Biochemist: The target is a DUF86 domain-containing protein from Alphaproteobacteria: MADVRDTLDDLALLIARAEHSVTNRTFDELVANDEAYDALTYRLAMIGETCKKSPDEIKARHPHVPWREMATFRNFASHDYFGVDANLVWQAARSLGPVKAIMLEEIARME

The starting design is a 73-residue minibinder: SAEEYLKKAKEFEELAKEAAVELKAAETAPDANSPEGKTLIAWLRLYLWSLNVMTKYNYRKYKEAVIEEARNQ

The predicted pose of the binder on its target:
């Protein structure tokens, strides 16, 4: 239970950081700043790793969430980092609001 | 080995075909414009693109390995 709570807390924090990165910039500003782009890509990769740790029960309650697609991103990014399509990274990061809401909902269920 | 690269290339290629079908279904679904639909579409696009890159990579490594193995015979 503590490991599950830590996983949900980590995922919510990583998503909040990814959202902040893409709400305070335009796409052009993000790709022009390689440190900001690298940080975002790292956060998406860690979101994916953290999704792997999520219990199957939680995933089953939220089957509309792209668990598999998020979980596999780190493997791709670690393999061909410079081949990653920056616009797809940008759109994926901007899409995380519903996932964050679900993580907060699941945290509340444990309290 | 050449054989491993080819096996992986075919596996990623099949996953990409499946992901492309899933993406089209998500893009044409009644809820495609909902926040949840947009989340699914964005991550399926990244996933599909990643699978296509891995497919191309493994076919390239396969061809390189076949050439290298031929040179060592």
């Amino acid at each position: 239970m503590a490991d599950v709570r830590d996983t949900l807390d980590d995922l919510a924090l990583l998503i909040a950081r990814a959202e902040h990165s893409v709400t305070n910039r335009t796409f052009d500003e993000l790709v022009a700043n390689d440190e900001a782009y690298d940080a975002l890509t790292y956060r998406l990769a860690m979101i994916g790793e953290t999704c792997k740790k999520s219990p199957d029960e939680i995933k089953a309650r939220h089957p509309h969430v792209p668990w598999r697609e998020m979980a596999t991103f780190r493997n791709f990014a670690s393999h061909d980092y410079f081949g990653v399509d920056a616009n797809l990274v940008w759109q994926a990061a901007r899409s995380l609001g519903p996932v964050k809401a679900i993580m907060l909902e699941e945290i509340a269920r444990m309290e | 080995s050449a054989e491993e690269y080819l096996k992986k290339a075919k596996e990623f290629e099949e996953l990409a075909k499946e992901a492309a079908v899933e993406l089209k279904a998500a893009e044409t679904a009644p809820d495609a414009n909902s926040p949840e639909g947009k989340t699914l579409i964005a991550w399926l696009r990244l996933y599909l693109w990643s699978l296509n890159v891995m497919t191309k990579y493994n076919y390239r490594k396969y061809k390189e390995a076949v050439i290298e193995e031929a040179r060592n015979q």

How does it sit?

Structural biologist: Its second helix lies along the target. Binder W43 nestles among target L44, P66, M70 and L96, hydrogen bonding to S95 and the backbone of A92. Binder L46 meets target F73, while binder W49, S50, V53 and M54 gather around target F76. From the first helix, E22 forms a salt bridge with target R68. All structures and binding changes here are computed, and none is confirmed by measurement.

Biochemist: Call the best design at each stage the parent. What does L46G do?

Structural biologist: It gives a far poorer predicted binder, with no reliable placement on the target. Glycine removes the side chain resting on target F73 and tends to loosen helices, and either effect could be responsible.

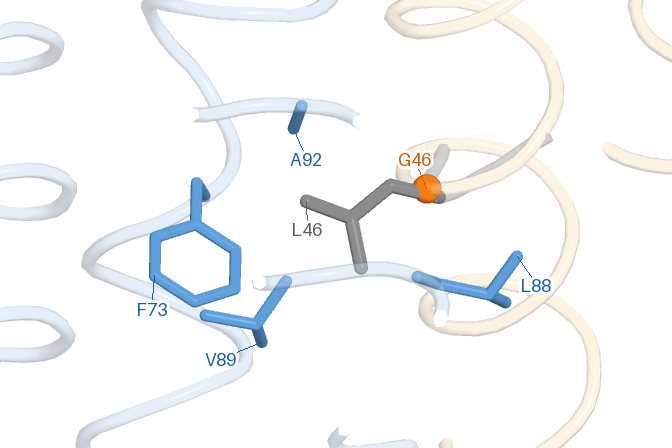
L46G laid onto the parent's pose near target F73, L88, V89 and A92, with the old side chain gray, the new residue orange and target residues blue. In every panel, a dashed line is a polar contact in that particular model; only those that persist from model to model count as bonds in the text.

Biochemist: And P35A?

Structural biologist: Predicted binding is about the same. Proline and alanine both just graze target P98 from the second helix, so there seems little to lose.

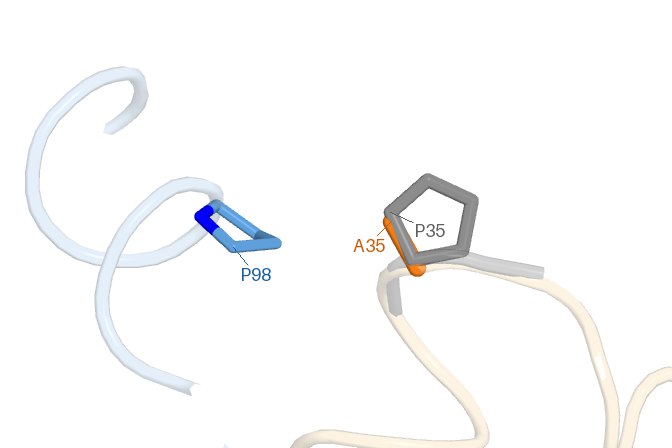
P35A beside target P98.

Biochemist: What about T39A/I67R?

Structural biologist: This variant is about level with the parent. Alanine still touches target S95 but gives up threonine's hydrogen bond to that residue's backbone and its contact with target P66, suggesting these are dispensable here. Binder position 67 makes no lasting contact with either side chain.

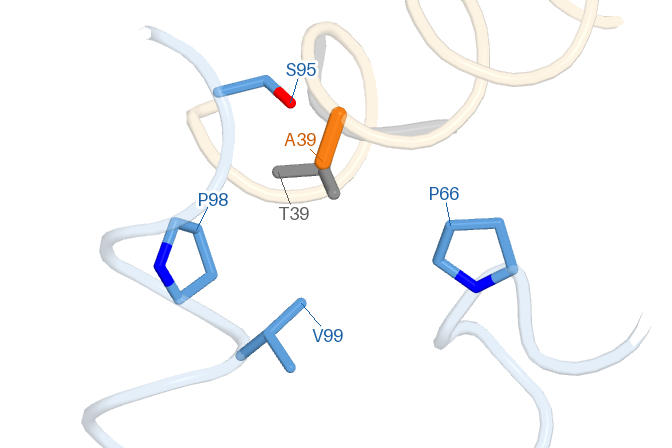
T39A with target P66, S95, P98 and V99.

Biochemist: How does Y47L/Y57R fare?

Structural biologist: It is a poorer predicted binder. Leucine keeps tyrosine's contacts with target E69 and T72 but loses R68. At 57, a contact with target H79 gives way to a salt bridge with target D80. The new charge pair apparently doesn't make up for the lost aromatic packing, though neither edit can be blamed alone.

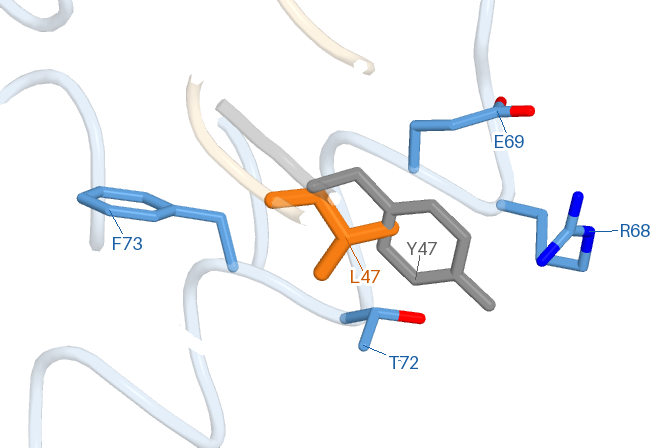
Y47L with target R68, E69, T72 and F73.

Biochemist: What happens with W49N?

Structural biologist: The result is a better predicted binder, which becomes the parent. Tryptophan spreads over target F76, G83, V84, D85 and L88. Asparagine keeps the L88 contact and hydrogen bonds to the backbone of D85. A small amide may suit this accessible stretch of target backbone better than a bulky ring does.

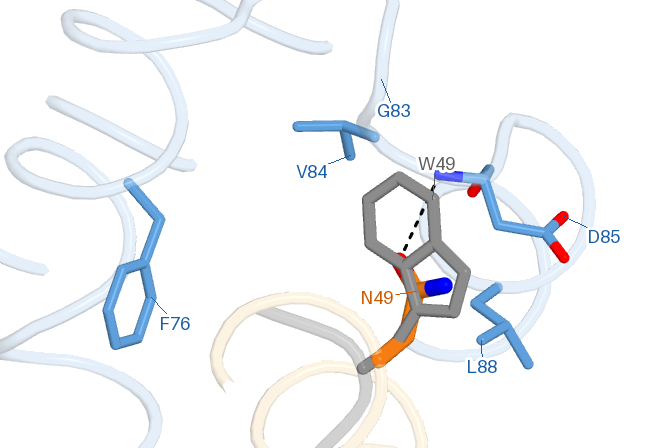
W49N with target F76, G83, V84, D85 and L88.

Biochemist: On that parent, what about L46P/Y47I?

Structural biologist: That is a far poorer predicted binder, without a dependable bound arrangement. In the parent, L46 lies against target F73, L88 and V89, and binder Y47 spans target R68, E69, T72 and F76. Proline probably disrupts the binding helix, but losing the tyrosine may contribute.

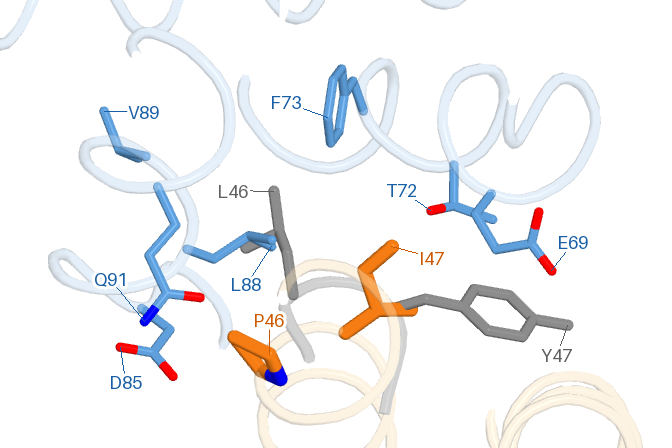
L46P/Y47I with target residues including E69, T72, F73, L88 and V89.

Biochemist: And F12Y/L46I?

Structural biologist: This pair makes a poorer predicted binder. Either ring at 12, in the first helix, only brushes target F76. Isoleucine retains target F73, L88 and V89 and adds V84, so the contacts don't explain the decline. Branching near the backbone may suit the helix less well, though the edits aren't separated.

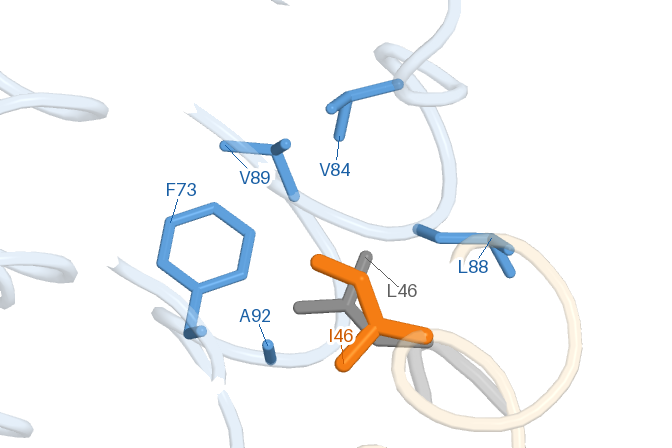
L46I among target F73, V84, L88, V89 and A92.

Biochemist: What comes of A42K/V53T?

Structural biologist: A far poorer predicted binder, whose position on the target is uncertain. The parent's A42 sits just within reach of target Q91, A92 and S95, and its V53 rests on target D80. Lysine might crowd the first site, or threonine might disturb the second.

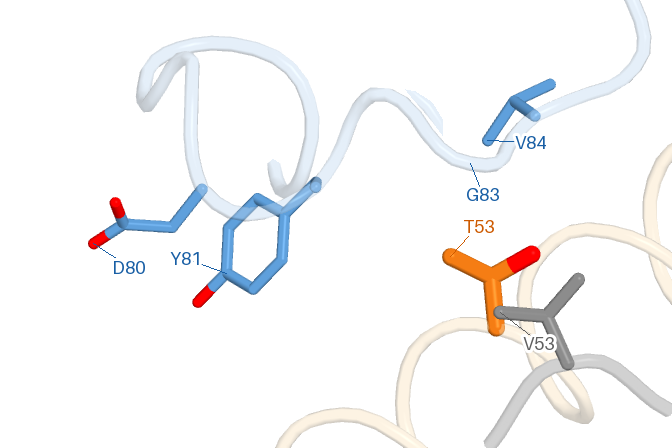
V53T near target D80, Y81, G83 and V84.

Biochemist: How about N58Y?

Structural biologist: Predicted binding hardly moves. Asparagine has no persistent partner, and tyrosine only skims target H79, probably burying too little surface to matter.

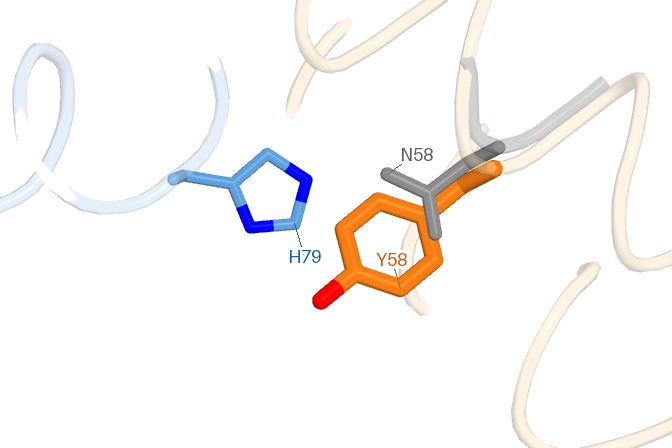
N58Y beside target H79.

Biochemist: What does K38F/Y47H do?

Structural biologist: It leaves predicted binding essentially unchanged. Lysine scarcely reaches target S95, whereas phenylalanine lies on Q91, R94 and S95. Histidine loses target R68, keeps E69 and F76, and hydrogen bonds to T72. Another polar ring may be acceptable at 47, or the edits may offset each other.

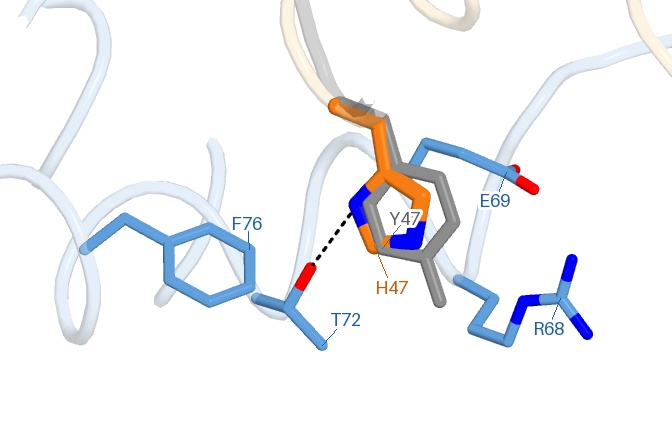
Y47H with target R68, E69, T72 and F76.

Biochemist: And V53Q?

Structural biologist: It is a comparable predicted binder. Valine's contact with target D80 is replaced by a faint one with target G83. Binder N49 also loses its hydrogen bond to target D85, which hints that the benefit of W49N doesn't rest on that bond alone.

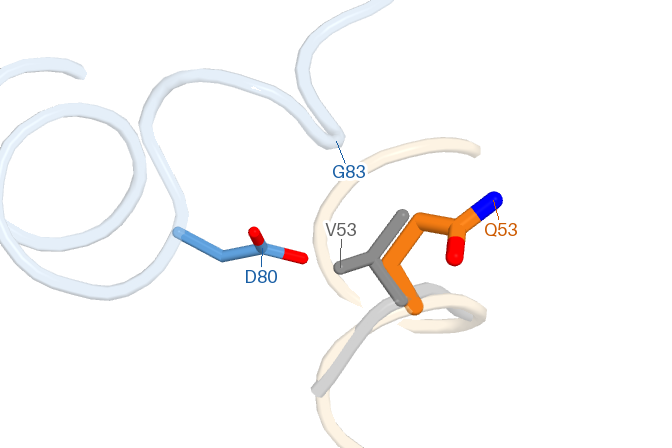
V53Q with target D80 and G83.

Biochemist: What about T39L?

Structural biologist: There is no appreciable change in predicted binding. Leucine keeps target P66 and S95 and adds V65, L96 and V99, but cannot make threonine's hydrogen bond. The extra nonpolar contact may simply balance that loss.

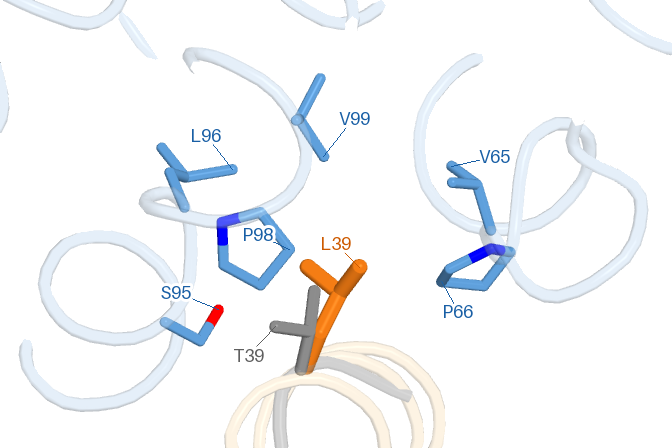
T39L among target V65, P66, S95, L96, P98 and V99.

Biochemist: How does E36I/S50M fare?

Structural biologist: It is a better predicted binder, and both edits join W49N in the parent. Glutamate only grazes target H64 and P98, while isoleucine settles against both, plus V65 and I102. Serine touches target F76, and methionine extends that to F73 and V84. Elsewhere, D31 in the binder's loop gains a hydrogen bond to target H64, and binder F12 and P35 close onto target F76 and P98, respectively. Covering these largely nonpolar patches plausibly helps, but I can't divide the credit between the edits.

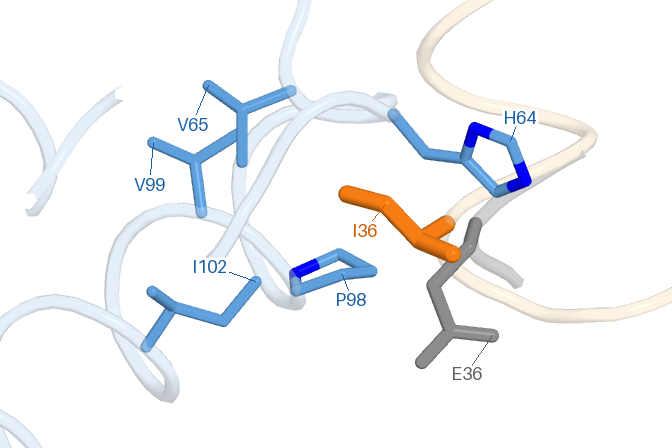
E36I with target H64, V65, P98, V99 and I102.

Biochemist: From there, what does L44F/L46N do?

Structural biologist: It yields a far poorer predicted binder, with no trustworthy pose. The parent's L44 touches target E69, and its L46 sits among target F73, L88, V89 and A92. An amide in that greasy hollow would probably lack hydrogen-bond partners, although the larger ring at 44 could also interfere.

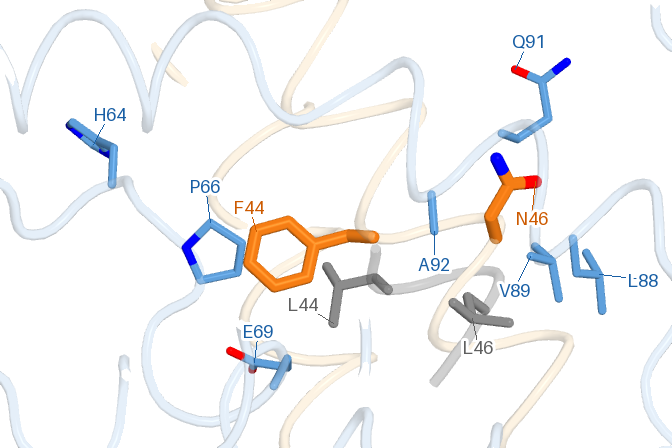
L44F/L46N with target residues including P66, E69, L88, V89 and A92.

Biochemist: And T39E/M50N?

Structural biologist: This too is a far poorer predicted binder. Position 39 leaves target P66 and S95, hydrogen bond included, for P98. Position 50 leaves target F73, F76 and V84 for L88. Both edits bring strongly polar groups to nonpolar surfaces, a likely cost. Serine is polar too and is accommodated at 50 in earlier parents, so polarity there may not be the whole explanation.

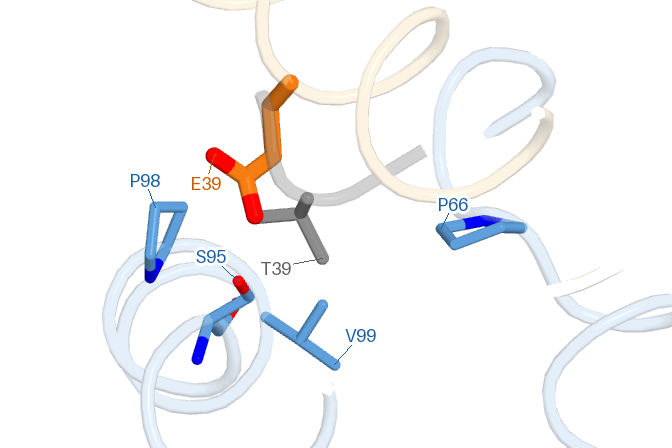
T39E with target P66, S95, P98 and V99.

Biochemist: What happens with I36L?

Structural biologist: The prediction stays about level. Leucine retains target H64, V65 and I102 but not P98, and binder D31 loses its hydrogen bond. Either aliphatic side chain seems to serve.

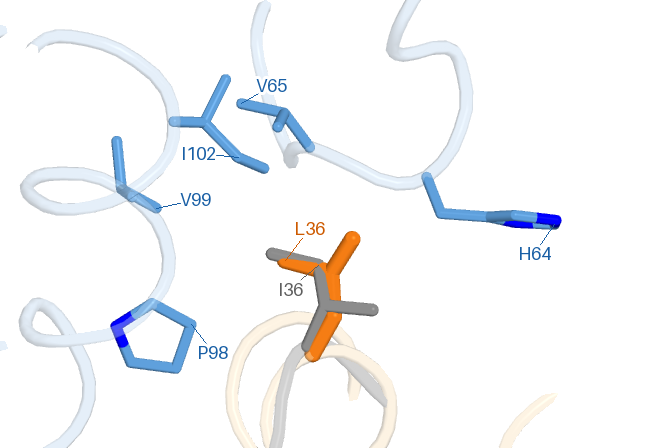
I36L with target H64, V65, P98, V99 and I102.

Biochemist: How about M54Q?

Structural biologist: Variant and parent are similar predicted binders. Methionine leans on target H79, whereas glutamine meets target F76 and hydrogen bonds to D80, apparently an even trade.

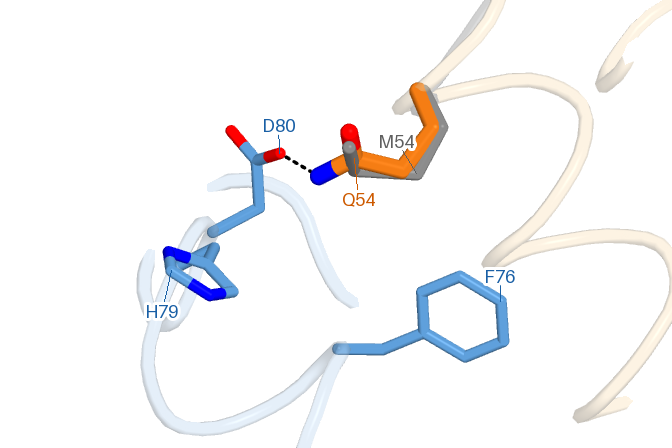
M54Q with target F76, H79 and D80.

Biochemist: And L40I/M54S?

Structural biologist: Predicted binding is again much the same. Position 40 shifts from target P66 to H64, and serine gives up target H79 while barely reaching D80. Neither original contact appears essential.

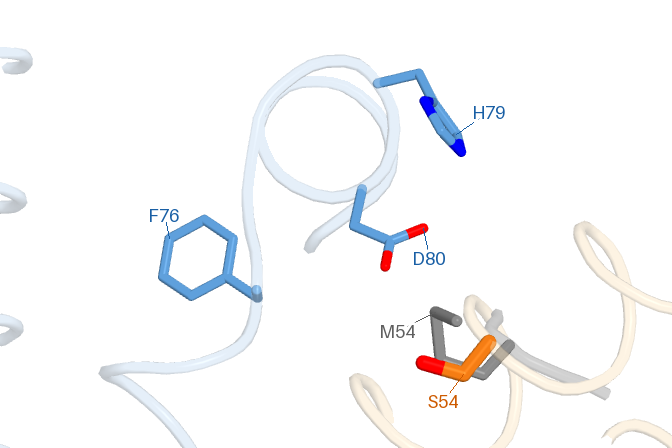
M54S with target F76, H79 and D80.

Biochemist: Which design comes out best overall?

Structural biologist: The one carrying E36I/W49N/S50M, a far better predicted binder than the start, with a confidently modelled interface: SAEEYLKKAKEFEELAKEAAVELKAAETAPDANSPIGKTLIAWLRLYLNMLNVMTKYNYRKYKEAVIEEARNQ

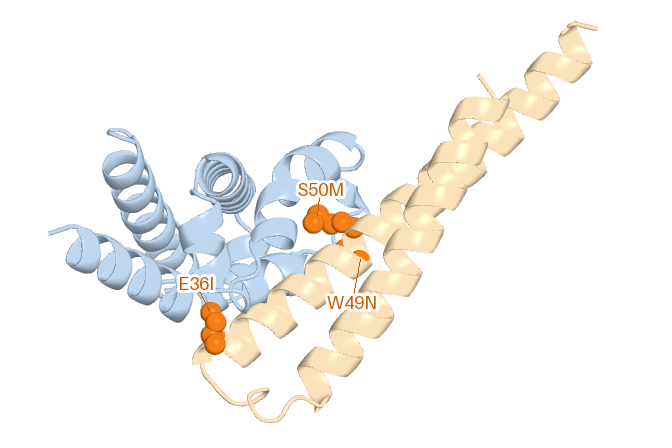
The whole final complex, with the target pale blue, the binder pale orange and the E36I/W49N/S50M side chains as orange spheres.

Biochemist: So what does this target want from a binder?

Structural biologist: The predictions favor an intact helix laying nonpolar side chains on nonpolar patches. That means leucine at 46 against target F73, L88, V89 and A92. It also means isoleucine or leucine at 36 near target V65 and I102, together with methionine at 50 against target F73, F76 and V84. At 49, beside the target's D85 backbone, they prefer a small polar asparagine to tryptophan.

Binder W43 and the E22 salt bridge feature in both the starting and final interfaces, though no edit tests them. A polar ring looks safest at 47, while binder positions 35, 54 and 58 tolerate the replacements tried, and 39 accepts threonine, alanine or leucine.

The predictions disfavor glycine at 46 most directly. Paired edits also cast suspicion on proline, asparagine and even isoleucine there, on charges at 39 or 42, and on asparagine at 50. Touching more of the target does not by itself make a better predicted binder.